Side-chain replacements in a nanobody modeled against an archaeal Lrp/AsnC regulator

The target was an Lrp/AsnC family transcriptional regulator from a Nitrososphaeria archaeon.

Target sequence: MTVYAYILLRCRMGKLKDVISEVQKIENVKAAYPVTGRFDAVIEVEAEDIKKLSSLVIERIQVIEGVERTETLLSLG

Starting nanobody, numbered sequentially along the chain: DVQLVESGGGLVQPGGSLRLSCAASGDTSGIGLKGWYRQAPGKQRELVATISSDGSTKYADSVKGRFTISRDNAKNTVYLQMNSLRPEDTAVYYCNAQEFEGKILLGGYWGQGTLVTVSS

The two are predicted to dock like this:
Amino acid sequence: MTVYAYILLRCRMGKLKDVISEVQKIENVKAAYPVTGRFDAVIEVEAEDIKKLSSLVIERIQVIEGVERTETLLSLG
Amino acid sequence: DVQLVESGGGLVQPGGSLRLSCAASGDTSGIGLKGWYRQAPGKQRELVATISSDGSTKYADSVKGRFTISRDNAKNTVYLQMNSLRPEDTAVYYCNAQEFEGKILLGGYWGQGTLVTVSS
């Protein structure tokens, strides 16, 4: 069952553009939007299940240079 | 909110030792300190060592036998004992934590990093 999520990213000063560029290379990333507020970007992602979603975030997104924090907003519908 | 603070980095000669600490503070309910990564200038961040909730450990091949990860659950702290340091261990060392509710990943956290320089 496909799951959809929004990943909120906080990035180090000056790294947002590079982080956006890197996340857009990931196949499961549907969109990446710079935003204002407590976070610097919102990343739309899809995955085959919740376990694969967690792996995507931990192994592909969080390791990008400049990412300081992520929060996962799992879509309920 | 959760904050991770790394400490213990510094300048050391080849063959020397350092002990890194990573303390988690704030609302640490559901937070699991996972381990240590490092990033050398011009290189990608790489895994160094992890420690699971059951205490089992994993190490990168490049540090196996020289580095030891440990955890103090009462202090919400993980440690990295680094022995027999080499110039290629020079990097900024980051600790990492993940927050889960059941099987759902709620968030991931990095510290600001602590610099380790191994040089003659």

All complexes were modeled, and every binding outcome is a prediction drawn from them rather than a measurement.

1. The first design carried I104D+L105T in the binder's CDR3 loop. Ile104 had packed against target Ile50, while Leu105 lay on the target's helical Ser54, Val57 and Ile58 and hydrogen-bonded through its backbone to target Thr72. Predicted affinity decreased sharply, and no reliable pose emerged. A charge and a small polar side chain probably suited this largely hydrophobic surface poorly.

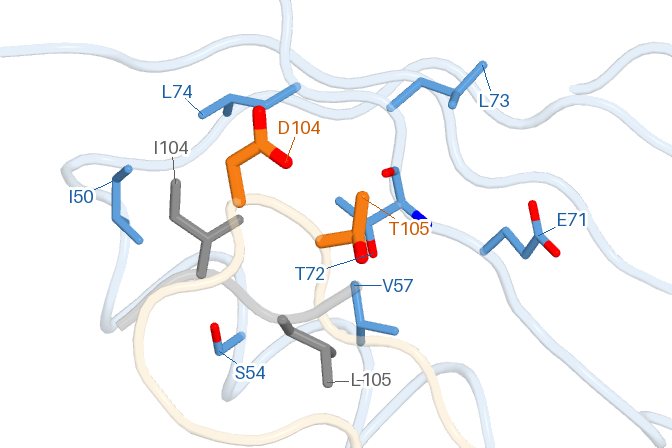
I104D+L105T is laid onto the parent's pose near target Ile50, Ser54 and Val57, with old side chains gray, new ones orange and target residues blue. Throughout, dashed lines are the polar contacts of just the one model drawn; the description keeps to bonds found in a majority of the models.

2. L106V+Y109D altered Leu106, whose backbone paired with that of target Thr72, and Tyr109, which rested on target Arg69. The design was predicted to bind far more weakly than the parent, still the starting nanobody. Its placement was uncertain. Aspartate might complement arginine in charge, but it lacks the broad ring that tyrosine had offered.

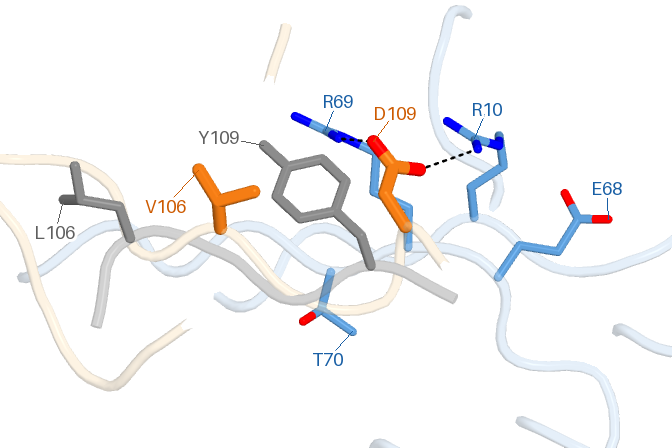
L106V+Y109D is shown with target Glu68, Arg69 and Thr70.

3. E101F+L105P replaced Glu101, which had no steady contact with the target, and the helix-facing Leu105. The combination was computed to be highly unfavorable and gave no dependable pose. Proline lacks an amide hydrogen and restricts the backbone, so it may have disrupted hydrogen bonding beside the target's strand.

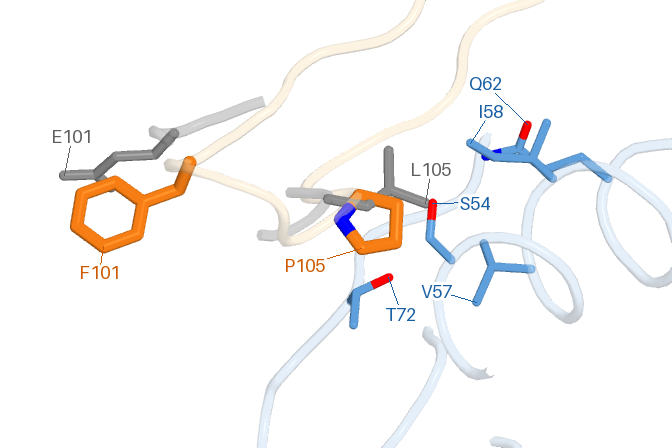
E101F+L105P is shown with target Ser54, Val57, Ile58 and Thr72.

4. In F100W+G107K, the original Phe100 had only grazed target Ser54 and Ile58, and Gly107 had brushed target Gln62, Thr70 and Glu71. Predicted affinity was essentially unchanged, and the parent was retained. Trp100 packed on Ser54 and Ile58, and Lys107 lay against Glu71 without forming a salt bridge. Added contact alone was evidently insufficient.

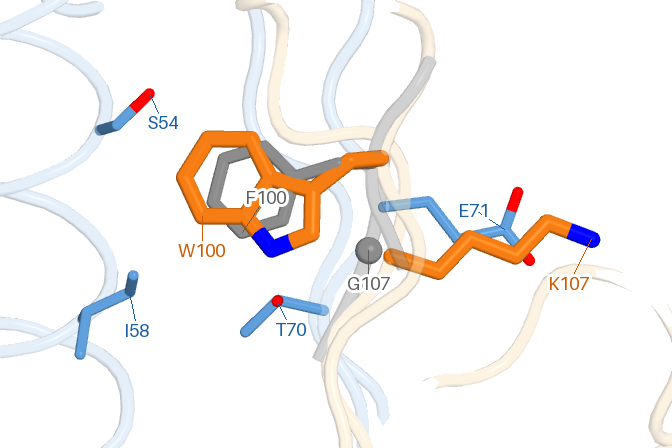
F100W+G107K is shown with target Ser54, Ile58, Thr70 and Glu71.

5. F100V+L106Y+G108F changed the lightly engaged Phe100 together with Leu106 and Gly108, whose backbones bonded to Thr72 and Thr70 of the target's strand. This was a much poorer predicted binder, with no well-defined pose. A ring in place of glycine may have crowded the backbone pairing, although the other replacements could have contributed.

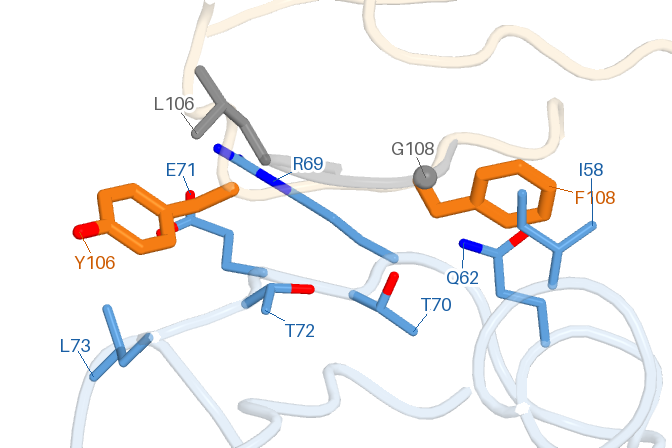
L106Y and G108F are laid onto the parent's pose beside target Gln62, Thr70 and Thr72.

6. I104L+L106Y exchanged the side chain on target Ile50 for its isomer and placed a ring at the position paired with target Thr72. The design was predicted to bind worse. Without a trustworthy pose the cause remained open, though tyrosine was the more drastic chemical change.

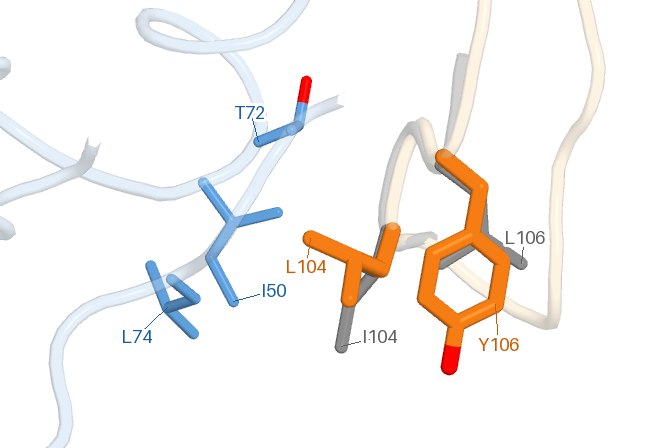
I104L+L106Y is shown with target Ile50, Thr72 and Leu74.

7. I104L+L105M replaced the neighboring residues that covered target Ile50, Ser54, Val57 and Ile58. Predicted affinity decreased, and the nanobody could not be placed with confidence. Both replacements preserved hydrophobicity, so shape or the flexibility of methionine may have mattered.

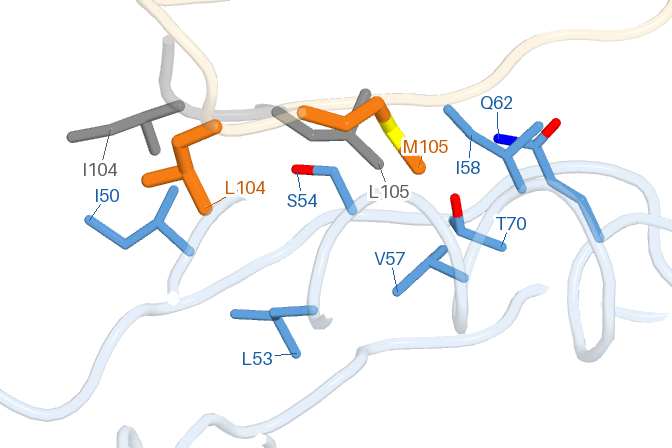
I104L+L105M is shown with target Ile50, Ser54, Val57 and Ile58.

8. L105V+Y109D shortened the leucine on the target's helix and replaced the tyrosine on target Arg69. The pair was computed to be strongly unfavorable, and no reliable pose was found. Y109D had also appeared in design 2, which cast suspicion on the loss of the ring without proving it responsible.

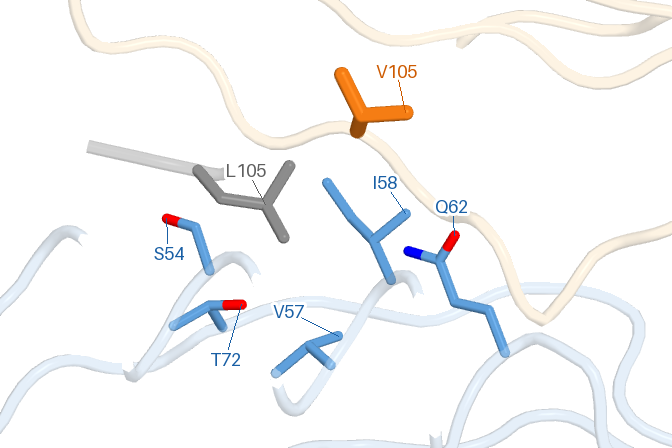
L105V is laid onto the parent's pose near target Ser54, Val57 and Ile58.

9. F100V+L105Y removed the ring at the edge of target Ser54 and Ile58 and introduced one where Leu105 had packed. The design was predicted to bind far worse and lacked a credible pose. Tyrosine's hydroxyl may have been hard to accommodate near target Val57 and Ile58, but F100V, shared with design 5, was also suspect.

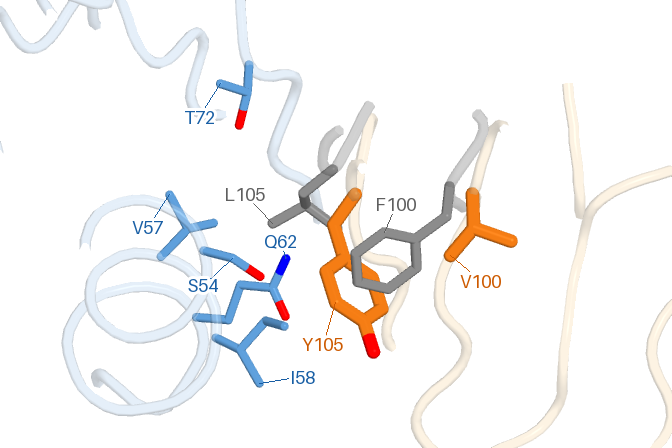
F100V+L105Y is shown with target Ser54, Val57 and Ile58.

10. Q98N+L105F+G107R involved Gln98, which packed on target Ile58 and hydrogen-bonded to target Gln62, along with the helix-facing Leu105 and Gly107 near target Glu71. Predicted affinity increased, and this design became the parent. Arg107 packed on Glu71 and formed the salt bridge that lysine had not, a plausible but unisolated source of the gain. Phe105 kept the helix contacts and added a backbone hydrogen bond to target Ser54. Asn98 left Ile58 but still bonded to Gln62. Elsewhere, binder Asn96 bonded to Gln62, Phe100 settled on Ile58, and the Gly111 backbone reached target Arg12.

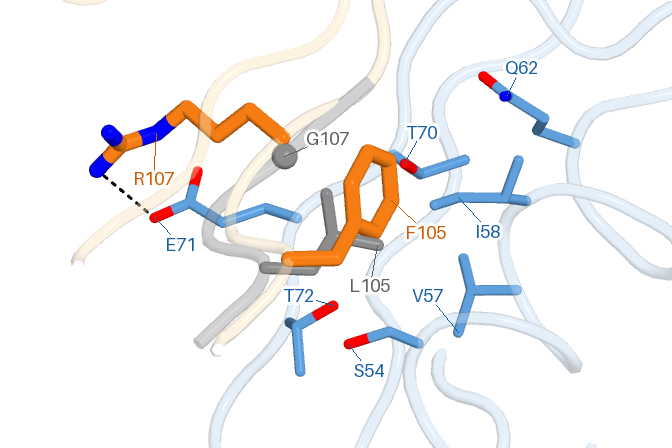
L105F and G107R are shown with target Ser54, Val57, Ile58 and Glu71.

11. F100Y+G108D+Y109W altered the new parent's contacts with target Ile58, Thr70 and Arg69, respectively. Predicted affinity fell steeply, and the pose became uncertain. Two replacements remained aromatic, so the likeliest cause was the charged side chain introduced where glycine had paired with the target's strand.

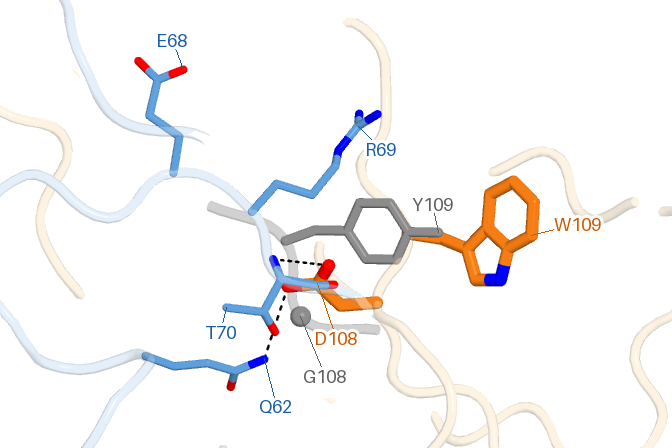
G108D and Y109W are shown with target Gln62, Arg69 and Thr70.

12. K103D+F105L reversed the charge of Lys103, whose backbone bonded to target Ser54, and restored leucine on the target's helix. The design was predicted to bind more tightly and became the next parent. Asp103 kept the backbone bond and packed on target Lys51, while Leu105 made the same contacts as phenylalanine. Binder Asn98 replaced Phe100 on target Ile58, and Gly111 lost its bond to target Arg12. An acid probably suited the neighborhood of Lys51 better than another lysine, although no salt bridge appeared and the replacements were not tested separately.

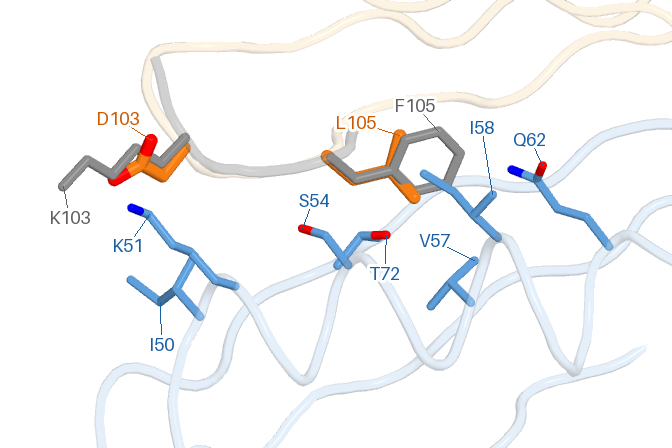
K103D+F105L is shown with target Lys51, Ser54, Val57 and Ile58.

13. D103T+I104L+L105V changed the consecutive residues on target Lys51, Ile50 and the patch around Val57. The result was a poorer predicted binder. Leu104 reached target Leu74 as well as Ile50, Val105 retained its position's contacts, and Phe100 regained target Ile58. However, Thr103 left Lys51, binder Tyr37 lost its packing on target Val63, and Asn96 lost its bond to target Gln62. These losses may have outweighed the gains.

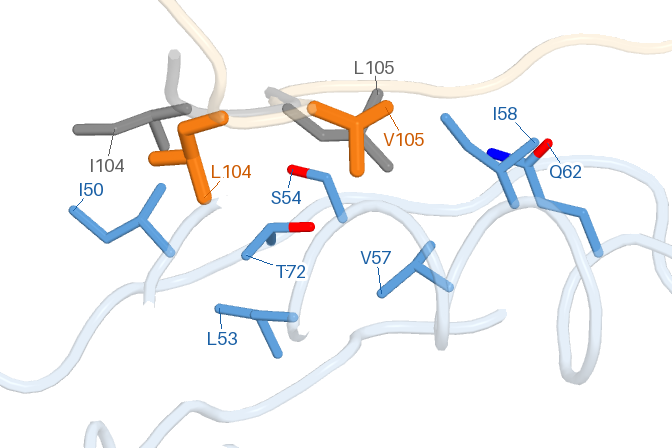
I104L and L105V are shown with target Ile50, Ser54, Val57 and Ile58.

14. F100Y+D103G+I104T modified the ring skimming target Ser54 and Ile58, the aspartate on target Lys51 and the isoleucine on target Ile50. The design was predicted to bind much more weakly. Tyr100 remained peripheral and Thr104 still touched Ile50, but Gly103 made no steady contact. Binder Asn96 lost target Gln62, Asn98 lost Ile58, and Leu105 lost its backbone bond to Ser54. A flexible glycine beside a less hydrophobic residue probably loosened the loop.

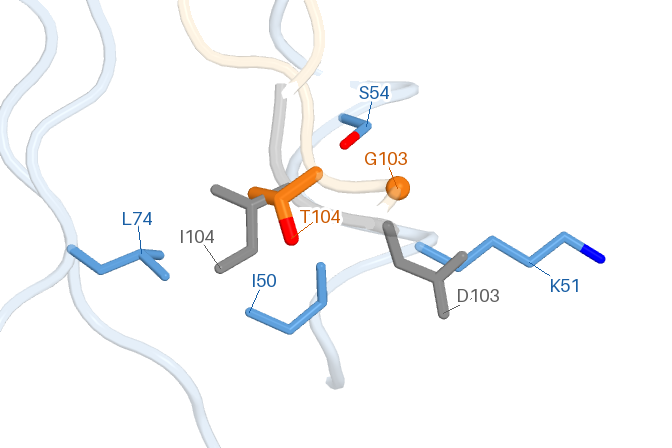
D103G and I104T are shown with target Ile50, Lys51, Ser54 and Leu74.

15. G32D+I104L combined a replacement in CDR1, where Gly32 had no steady target contact, with one at the isoleucine on target Ile50. Predicted affinity decreased. Leu104 again added target Leu74 and Phe100 packed on target Ile58, but binder Tyr37, Asn96 and Asn98 lost their contacts with target Val63, Gln62 and Ile58, respectively. Asp32 made no steady contact either, so any effect it had was presumably indirect.

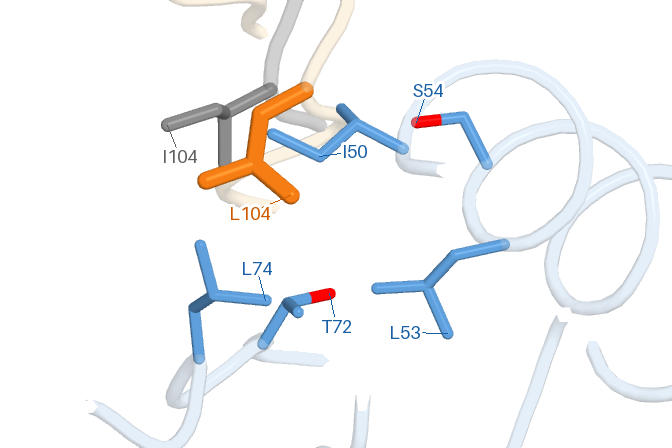
I104L is shown with target Ile50, Leu53 and Leu74.

16. D103N+G108L neutralized the aspartate on target Lys51 and gave a side chain to the glycine paired with target Thr70. This was computed to be very unfavorable, with no dependable pose. As in designs 5 and 11, crowding at position 108 was a plausible cause, here possibly compounded by the lost charge.

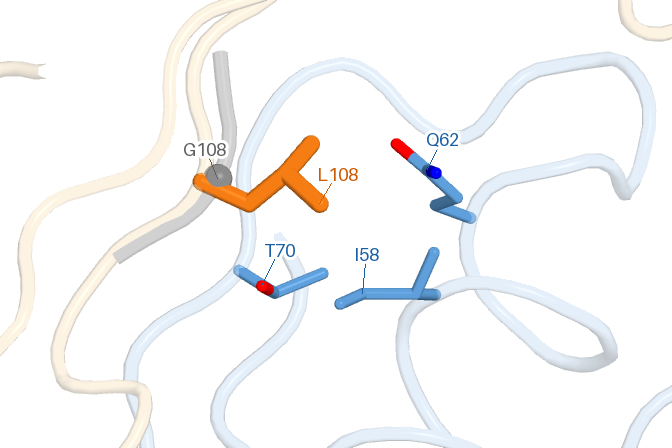
G108L is shown with target Ile58, Gln62 and Thr70.

17. D103L+G108T+Y109F replaced the residues contacting target Lys51, Thr70 and Arg69. The design was a far poorer predicted binder, although all three contacts survived. Thr108 even added hydrogen bonding to Thr70 and packed on target Gln62. Meanwhile, binder Asn98 lost both Gln62 and target Ile58, and Arg107 lost its salt bridge to target Glu71. The new side chain at 108 may have gained its contacts at its neighbors' expense.

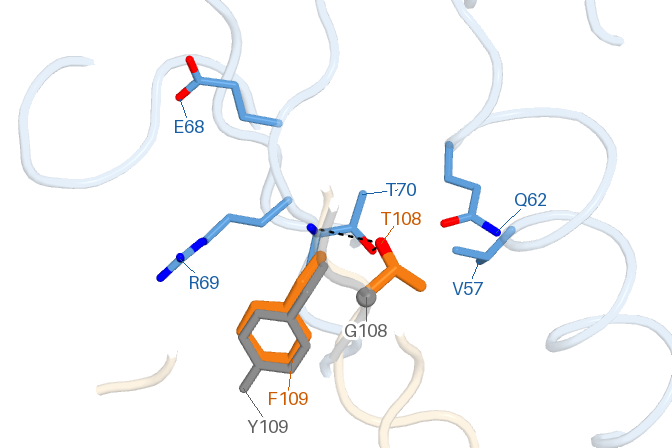
G108T and Y109F are shown with target Gln62, Arg69 and Thr70.

18. K34T+I104L paired a replacement of CDR1 Lys34, which had no steady target contact, with leucine for the isoleucine on target Ile50. The design was predicted to bind better and was kept. Leu104 spanned target Ile50 and Leu74, this time without the losses seen in designs 13 and 15. Thr34 made no steady contact, so its role was unexplained. Because I104L had appeared in four poorer predicted binders, any benefit from it seemed to depend on the accompanying replacements.

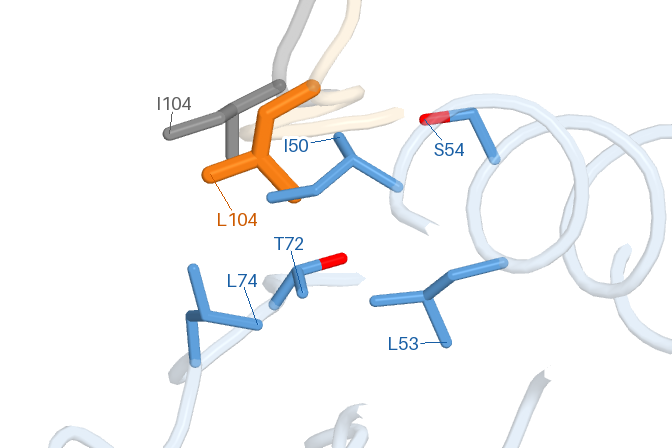
I104L is shown with target Ile50, Thr72 and Leu74.

Design 18 was the best overall, with a confidently modeled interface and a predicted affinity far above that of the starting nanobody. It carried K34T+Q98N+K103D+I104L+G107R.

Final sequence: DVQLVESGGGLVQPGGSLRLSCAASGDTSGIGLTGWYRQAPGKQRELVATISSDGSTKYADSVKGRFTISRDNAKNTVYLQMNSLRPEDTAVYYCNANEFEGDLLLRGYWGQGTLVTVSS

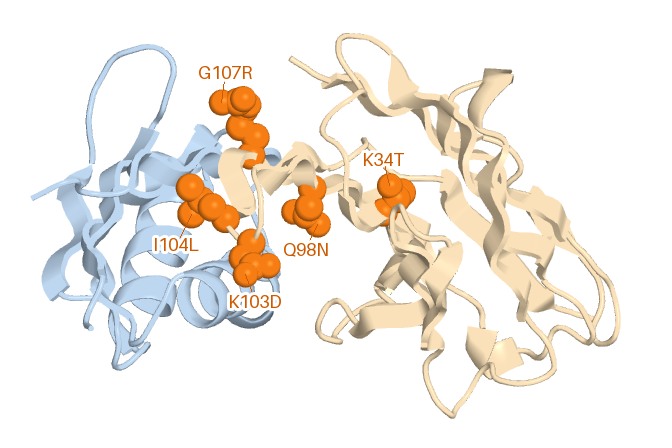
The whole final complex is shown with the target pale blue, the binder pale orange and side chains that differ from the start as orange spheres.

The predictions favored a binder that paired its backbone with the target's strand while covering the adjacent helix. Binder Leu106, Gly108 and Trp110 bonded to the backbone of target Thr72, Thr70 and Glu68. Hydrophobic residues suited the helix, with leucine at 104 spanning target Ile50 and the strand's Leu74, and leucine, or possibly phenylalanine, at 105 on target Ser54, Val57 and Ile58. Around this core, the better designs placed aspartate at 103 beside target Lys51 and arginine at 107 against target Glu71. They kept Tyr109 and Asp1 on target Arg69, and short amides at 96 and 98 hydrogen-bonded to target Gln62.

The predictions disfavored designs with any of the tested side chains at 108, polar residues at 104 or 105, proline at 105, aspartate at 109 or loss of the aspartate gained at 103. Since every design combined replacements, these preferences remained inferences, but new contacts generally did not compensate for disturbing the existing ones around target Gln62.